# Fitting a helical minibinder to a CinA domain protein

The binder covers a mixed surface on its target, a CinA C-terminal domain-containing protein from Candidatus Lokiarchaeota. Helices there present aromatic and aliphatic side chains beside asparagines and aspartates, and a neighbouring loop carries a methionine. The binder, 86 residues long, meets this surface with its third and fourth helices. All structures and binding effects described here are predictions, not measurements.

Target sequence: MLIYSMEDITDELIELARTVISELTSKHITLAVAESATGGYLSHILTSVDGSSKVFVGGVVAYSAYVKNTIFNVDFDIINDYGAISAETTEALLNGLKKKISTDLRIAITGVAGSYSMDGKPRGLMYLGIGTPSCNKIEEIQFYGTRLEIKQQSVKRTLEFLLEESETF

Starting binder: DDDDDDDFAEFLRENGFNPRDFRRIFRRNRREAMRLLRQAYKVAKKRADDEGTDAAKERLRKAQRMWFIFDADPDAFARKLERAVQ

The two are predicted to dock like this:
């Protein structure tokens, strides 16, 4: 088992993001993100790549249910019925993001990175959503580790998800 | 705004909650307290939809506000709850 330093993991994520940015640039694909549990880490990794502005239009940290409802117009009934951390809320975030920042691809992330969740979801449960012009796709994934390790795994999987979608674009 | 949030005790009673009983639940199990707030929202929503009055809609907005306070800042919620039981 390899034990990575923070710097090693960050370099790995940046290299993966470089591949994503290169692929999206070559196809003239634009991207916007709405992050919750990752706290802006996906956006940080993406913008660490030279030329990311050709692809990455912007991101919002929709950390609380209040911001999801008020900024992205996620219907409160969805938040109340399914919680702020759910496939349903993540899809509603993708739809709200589409209305606010119109891009070719969109990412929305909800989940539990810390030790506490009011929704009763276990720590490490993440919903990774990608919006394409034709549909939304949501992956539910259980990660393990520290708060930072959960964020890193979430960002890594999201970058892989983007690369997969770019291949069929 | 803050004025709409000060009717917390009235909100609890209107939805069938004794404030002292709700405080006990909140102290023991925050997830159970949140589940009760979700239930109270559904009741307020149905009343607003059925009645359509400004008063019913205002009660719904208060229910939603209490939900957001509990979700974002449980300590602020706890302070409102302590005032409600006095």

Each design mutates the reference, meaning the best binder so far, and is compared with it. Mutated residues always belong to the binder.

## 1. R30K+K42R

On helix 3, Arg30 grazes target Tyr116 and Met118, and Lys42 forms a salt bridge with target Asp81. Here is the call for R30K+K42R: predicted binding is essentially flat. Lys30 rests against Met118 and Arg42 keeps the bridge, as might be expected when both mutations preserve positive charge. The starting binder remains the reference.

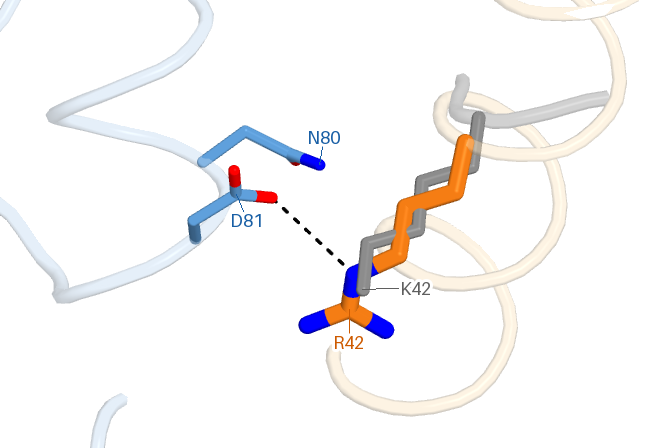
K42R beside target Asn80 and Asp81, with the old side chain in gray, the new one in orange and target residues in blue. Only one of the repeated predictions is pictured each time, with dashes for its possible hydrogen bonds; the text goes by what most predictions agree on, which may be fewer bonds.

## 2. Y41H+F68Q+D71L

Tyr41, on helix 3, lies against target Phe76 and Asn80 and hydrogen-bonds to Asp77. On helix 4, Phe68 nestles among target Ala65, Tyr66, Asn69 and Phe76, while Asp71 skims target Ala65 and Met118. The predicted affinity trails that of the reference by a wide margin. No reliable bound arrangement emerges. Losing two large rings around Phe76 is a plausible cause, though the mutations cannot be judged separately.

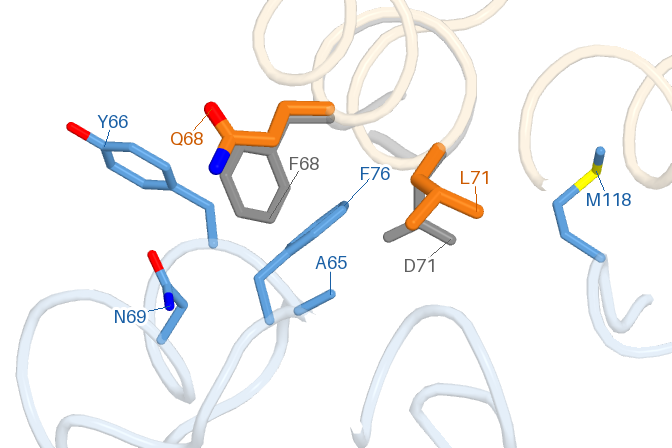
D71L and F68Q, overlaid on the earlier design's pose, with target Ala65, Tyr66, Asn69, Phe76 and Met118.

## 3. R30K+K42I+K45M

Arg30 sits at the edge of the target's Met118 loop, while Lys42 and Lys45 pair with target Asp81 and Asp77, respectively. Bottom line: much poorer predicted binding. The binder cannot be placed with confidence. Since R30K is tolerated in design 1, suspicion falls on the uncharged replacements, which cannot form salt bridges with the aspartates.

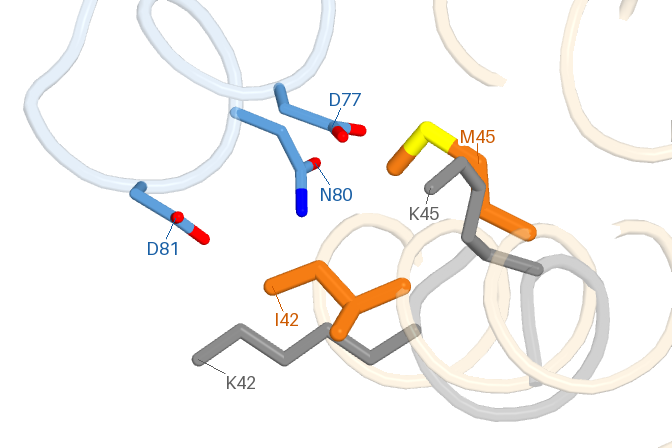
K45M and K42I, overlaid on the earlier design's pose, with target Asp77, Asn80 and Asp81.

## 4. R38Q+K45R+F70R

Arg38, on helix 3, meets target Asn80 through packing and a backbone hydrogen bond, and forms a salt bridge with target Asp119. Lys45 pairs with target Asp77, and Phe70, on helix 4, leans on target Met118. In the prediction, R38Q+K45R+F70R seems to diminish affinity sharply. The bound geometry is uncertain. K45R conserves charge, so shortening and neutralizing Arg38, or putting a charge against methionine, is the likelier cause.

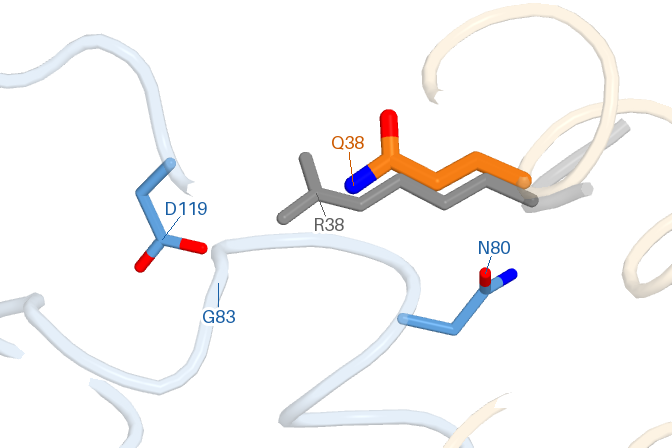
R38Q with target Asn80, Gly83 and Asp119.

## 5. Q64F

Gln64, on helix 4, rests against target Phe76. Here is the call for Q64F: predicted binding is far down. There is no dependable pose to inspect. Pairing two aromatic rings sounds attractive, but this spot may need a flexible side chain with a polar tip and have little room for a rigid ring.

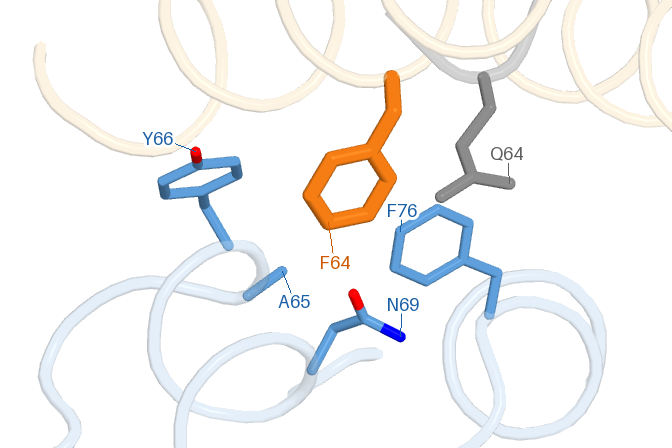
Q64F with target Ala65, Tyr66, Asn69 and Phe76.

## 6. Q64K+A72D

Gln64, the neighbour of target Phe76, now changes along with Ala72, a helix 4 residue with no lasting target contact. The predicted affinity conferred by Q64K+A72D exceeds that of the reference. Lys64 keeps the Phe76 packing and adds a hydrogen bond to target Asn69, while Asp72 just reaches target Ser64. Lysine plausibly suits the site by offering a hydrocarbon stem to the ring and an amino group to the amide, although its share is not isolated. Both mutations enter the reference.

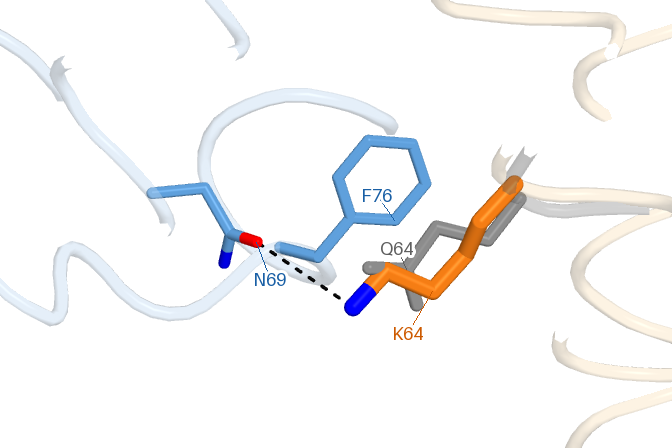
Q64K with target Asn69 and Phe76.

## 7. R30P+K64Q+W67H

Arg30 brushes target Met118, and Lys64 engages target Asn69 and Phe76. Trp67, on helix 4, covers target Ala65, Phe76 and Ile79 and hydrogen-bonds to Asn80. Bottom line: far poorer computed binding. No convincing complex results. Histidine is probably too small and polar for this hydrophobic patch, and giving up Lys64 may add to the cost.

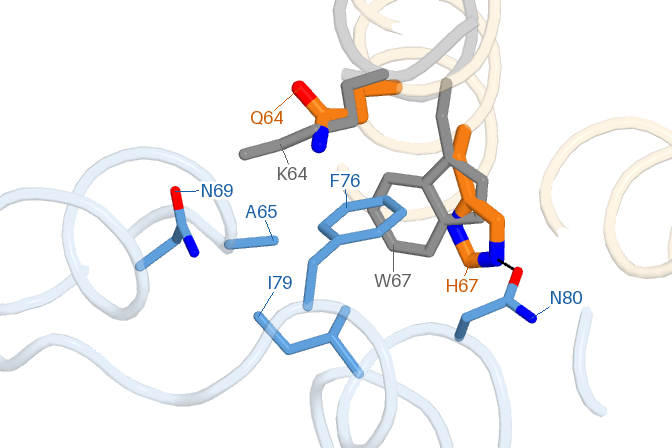
W67H and K64Q with target Ala65, Asn69, Phe76, Ile79 and Asn80.

## 8. R31G+R38Y+F68Y

Arg31, on helix 3, touches target Gly120. Arg38 links target Asn80 and Asp119, and Phe68 occupies the patch around target Tyr66 and Phe76. R31G+R38Y+F68Y seems to diminish modelled affinity greatly. The binder's placement is unresolved, and each mutation is suspect: glycine can loosen a helix, Tyr38 cannot form a salt bridge, and Tyr68 may bury an unpaired hydroxyl.

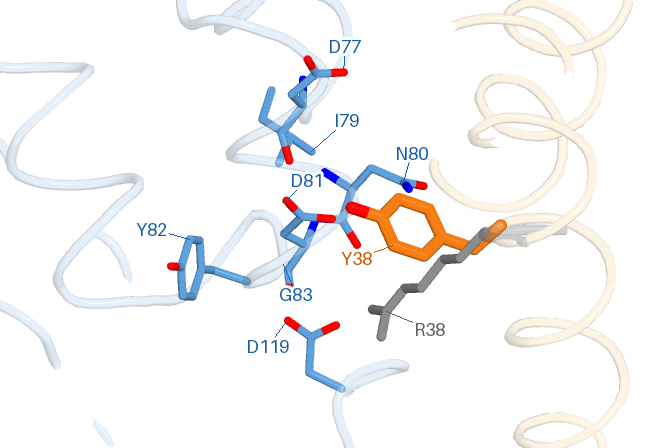
R38Y, overlaid on the earlier design's pose, with target residues including Asp77, Asn80, Asp81 and Asp119.

## 9. R31V

Arg31, which lies against target Gly120, changes alone. Here is the call for R31V: predicted binding is up. Val31 touches the same glycine, so the contacts do not explain the gain. A compact nonpolar side chain may simply sit more easily against the loop backbone than a long, charged one. R31V is carried forward.

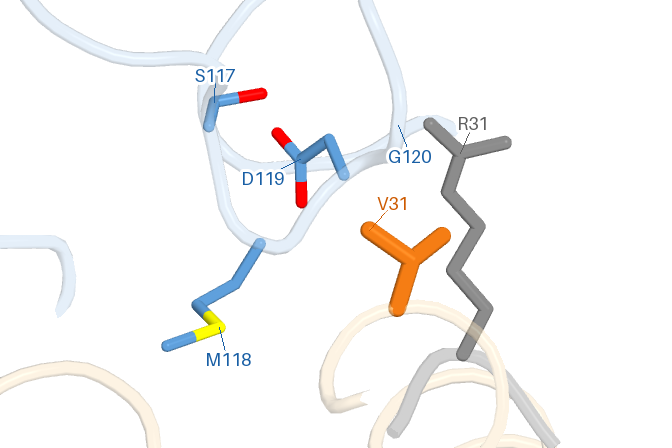
R31V with target Ser117, Met118, Asp119 and Gly120.

## 10. R30P+A48V+K62R

In this reference, Arg30 rests on target Met118. Ala48 on helix 3 and Lys62 on helix 4 make no persistent contact with the target. The computed affinity of R30P+A48V+K62R exceeds that of the reference. Pro30 still meets Met118, and the other two positions stay out of the interface. An effect on the binder's own shape is possible, but no new contact accounts for the result. All three mutations are kept, which also suggests that proline is not the main problem in design 7.

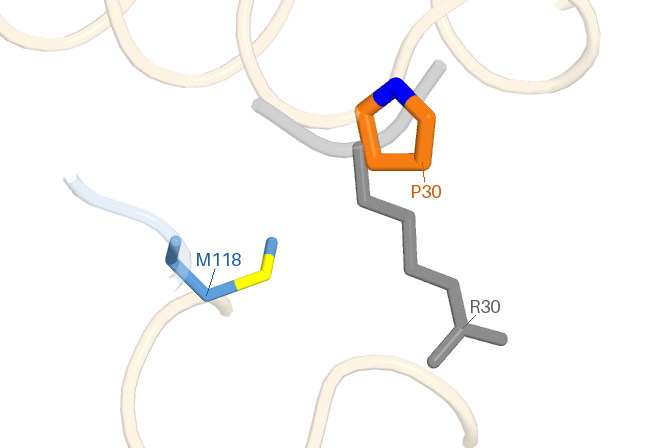
R30P with target Met118.

## 11. F70L+D71H+A78G

Phe70 contacts target Met118, Asp71 only grazes target Ala65, and Ala78, on helix 5, has no stable partner on the target. Bottom line: improved predicted binding. Leu70 retains the Met118 contact, His71 joins it there and hydrogen-bonds to target Asp119, and Gly78 remains uninvolved.

Nearby contacts shift too. Binder Trp67 gains packing against target Asn80, and binder Asp72 settles against target Ser64 and hydrogen-bonds to the Ala65 backbone. Binder Arg38 loses its bridge to Asp119. Replacing a carboxylate with a hydrogen-bond donor near an acidic residue is an appealing explanation, but the gain belongs to the set, which joins the reference.

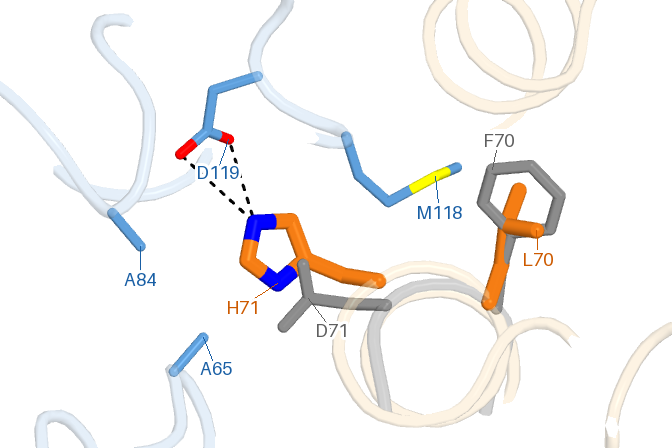
D71H and F70L with target Ala65, Ala84, Met118 and Asp119.

## 12. K46Q+K57E+W67F

Lys46 and Lys57, on helices 3 and 4, lack steady target contacts. Trp67 spans target Ala65, Phe76, Ile79 and Asn80, hydrogen-bonding to the last. K46Q+K57E+W67F seems to leave predicted affinity about intact. Phe67 gives up the Ala65 contact and the hydrogen bond but keeps the remaining packing. Read alongside design 7, this suggests that a hydrophobic ring matters more here than a hydrogen-bond donor. The reference is unchanged.

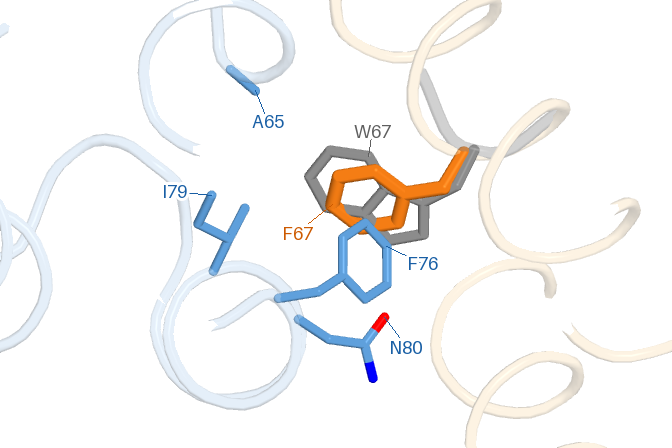
W67F with target Ala65, Phe76, Ile79 and Asn80.

## 13. K42R

Lys42, the partner of target Asp81, now changes by itself. Here is the call for K42R: predicted binding is roughly flat. Arg42 holds the same salt bridge, so either cation apparently serves. Binder Arg38 also regains its bridge to target Asp119, a reminder that an added contact need not bring a net benefit. The reference keeps lysine.

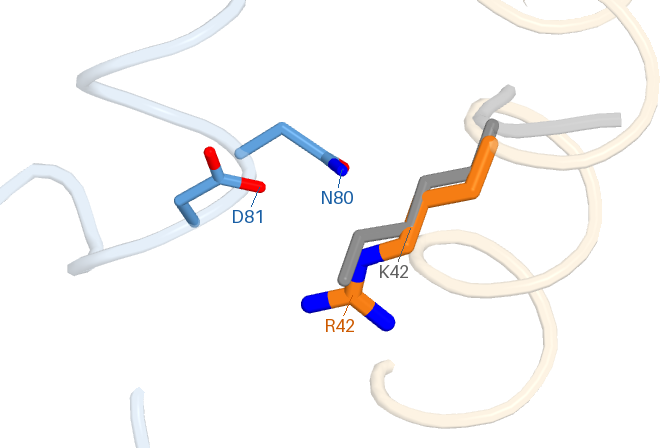
K42R with target Asn80 and Asp81.

## 14. M34K+F68K+L70F

Met34, on helix 3, and Leu70 both touch target Met118, while Phe68 contacts target Ala65, Tyr66, Asn69 and Phe76. The expected affinity falls far short of the reference's. No trustworthy pose is found. Phenylalanine at position 70 is tolerated in earlier references, so the likelier culprits are the lysines, which bring charge into largely nonpolar contacts.

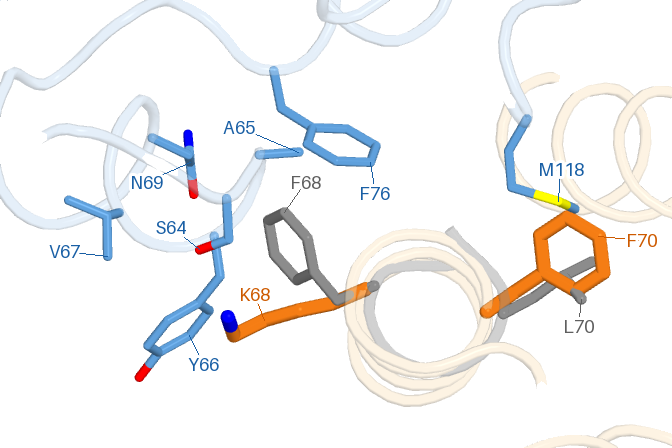
F68K and L70F, overlaid on the earlier design's pose, with target residues including Ala65, Tyr66, Phe76 and Met118.

## 15. K42M+H71R

Lys42 pairs with target Asp81, and His71 engages target Met118 and Asp119. Bottom line on K42M+H71R: much poorer modelled binding. How the binder would sit is unclear. Methionine cannot maintain the salt bridge, echoing design 3, and arginine may be too long for the histidine's niche. Either or both could be responsible.

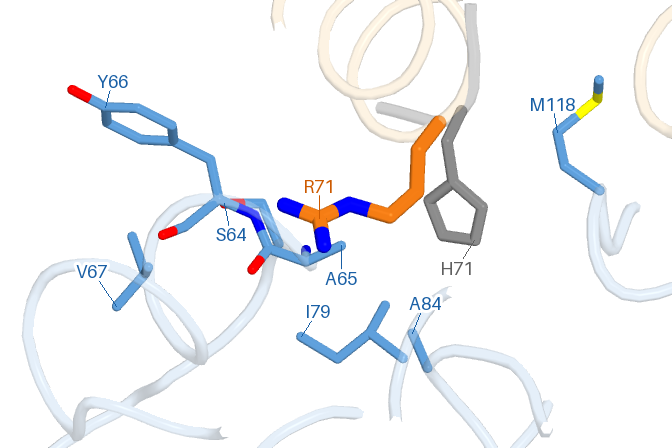
H71R, overlaid on the earlier design's pose, with target residues including Ser64, Ala65, Ala84 and Met118.

## 16. Y41Q

Tyr41 lays its ring against target Phe76 and Asn80 and hydrogen-bonds to Asp77. Y41Q seems to diminish predicted affinity severely. Gln41 retains only the Phe76 contact, and the losses spread. Binder Arg38 loses its backbone hydrogen bond with target Asn80, binder Lys45 its bridge to target Asp77, and binder Lys64 its hydrogen bond to target Asn69. Tyrosine probably helps seat both helices, and it stays.

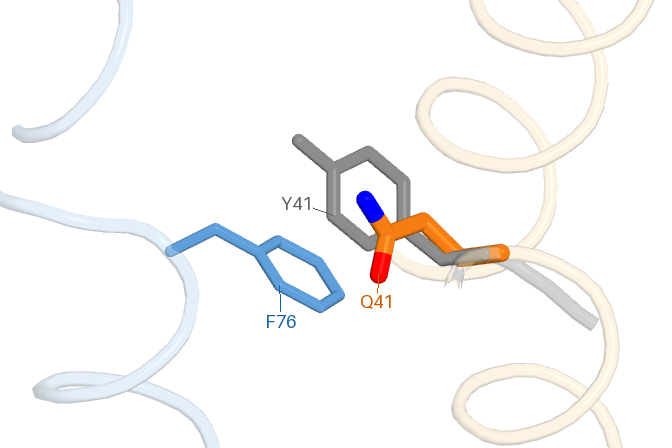
Y41Q beside target Phe76, with the old binder overlaid on the new pose.

## What the target wants

The best binder is design 11, which carries R30P+R31V+A48V+K62R+Q64K+F70L+D71H+A72D+A78G. It is predicted to bind far better than the starting binder, with a confidently modelled interface.

Final binder: DDDDDDDFAEFLRENGFNPRDFRRIFRRNPVEAMRLLRQAYKVAKKRVDDEGTDAAKERLRRAKRMWFILHDDPDAFGRKLERAVQ

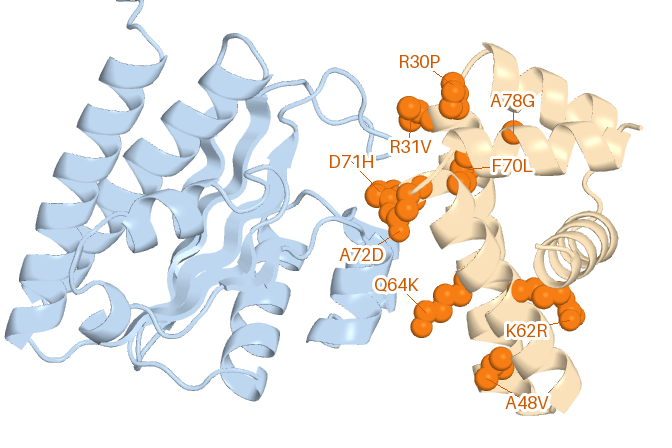
The final complex, with the target in pale blue, the binder in pale orange and side chains that differ from the start as orange spheres.

The predictions favor an aromatic core around target Phe76, built from binder Tyr41, Phe68 and tryptophan or phenylalanine at position 67. The evidence is most direct for Tyr41, which is tested alone. Beside this core, they favor a flexible Lys64 reaching target Asn69, and positive charges at binder positions 42 and 45 facing target Asp81 and Asp77. Binder Arg38 holds target Asn80, while binder Asp72 hydrogen-bonds to the backbone of target Ala65 and Tyr66.

At the loop, the predictions favor mostly nonpolar company for target Met118, supplied by binder Pro30, Met34, Leu70 and Pro74. Binder His71 adds packing and a hydrogen bond to target Asp119, and a compact Val31 suits target Gly120.

The clearest things to avoid are glutamine at binder position 41 and phenylalanine at 64. With less certainty, because the mutations come in groups, the predictions also disfavor removing the positive charges at 38, 42 and 45, or placing polar or charged side chains at 34, 67, 68 and 70.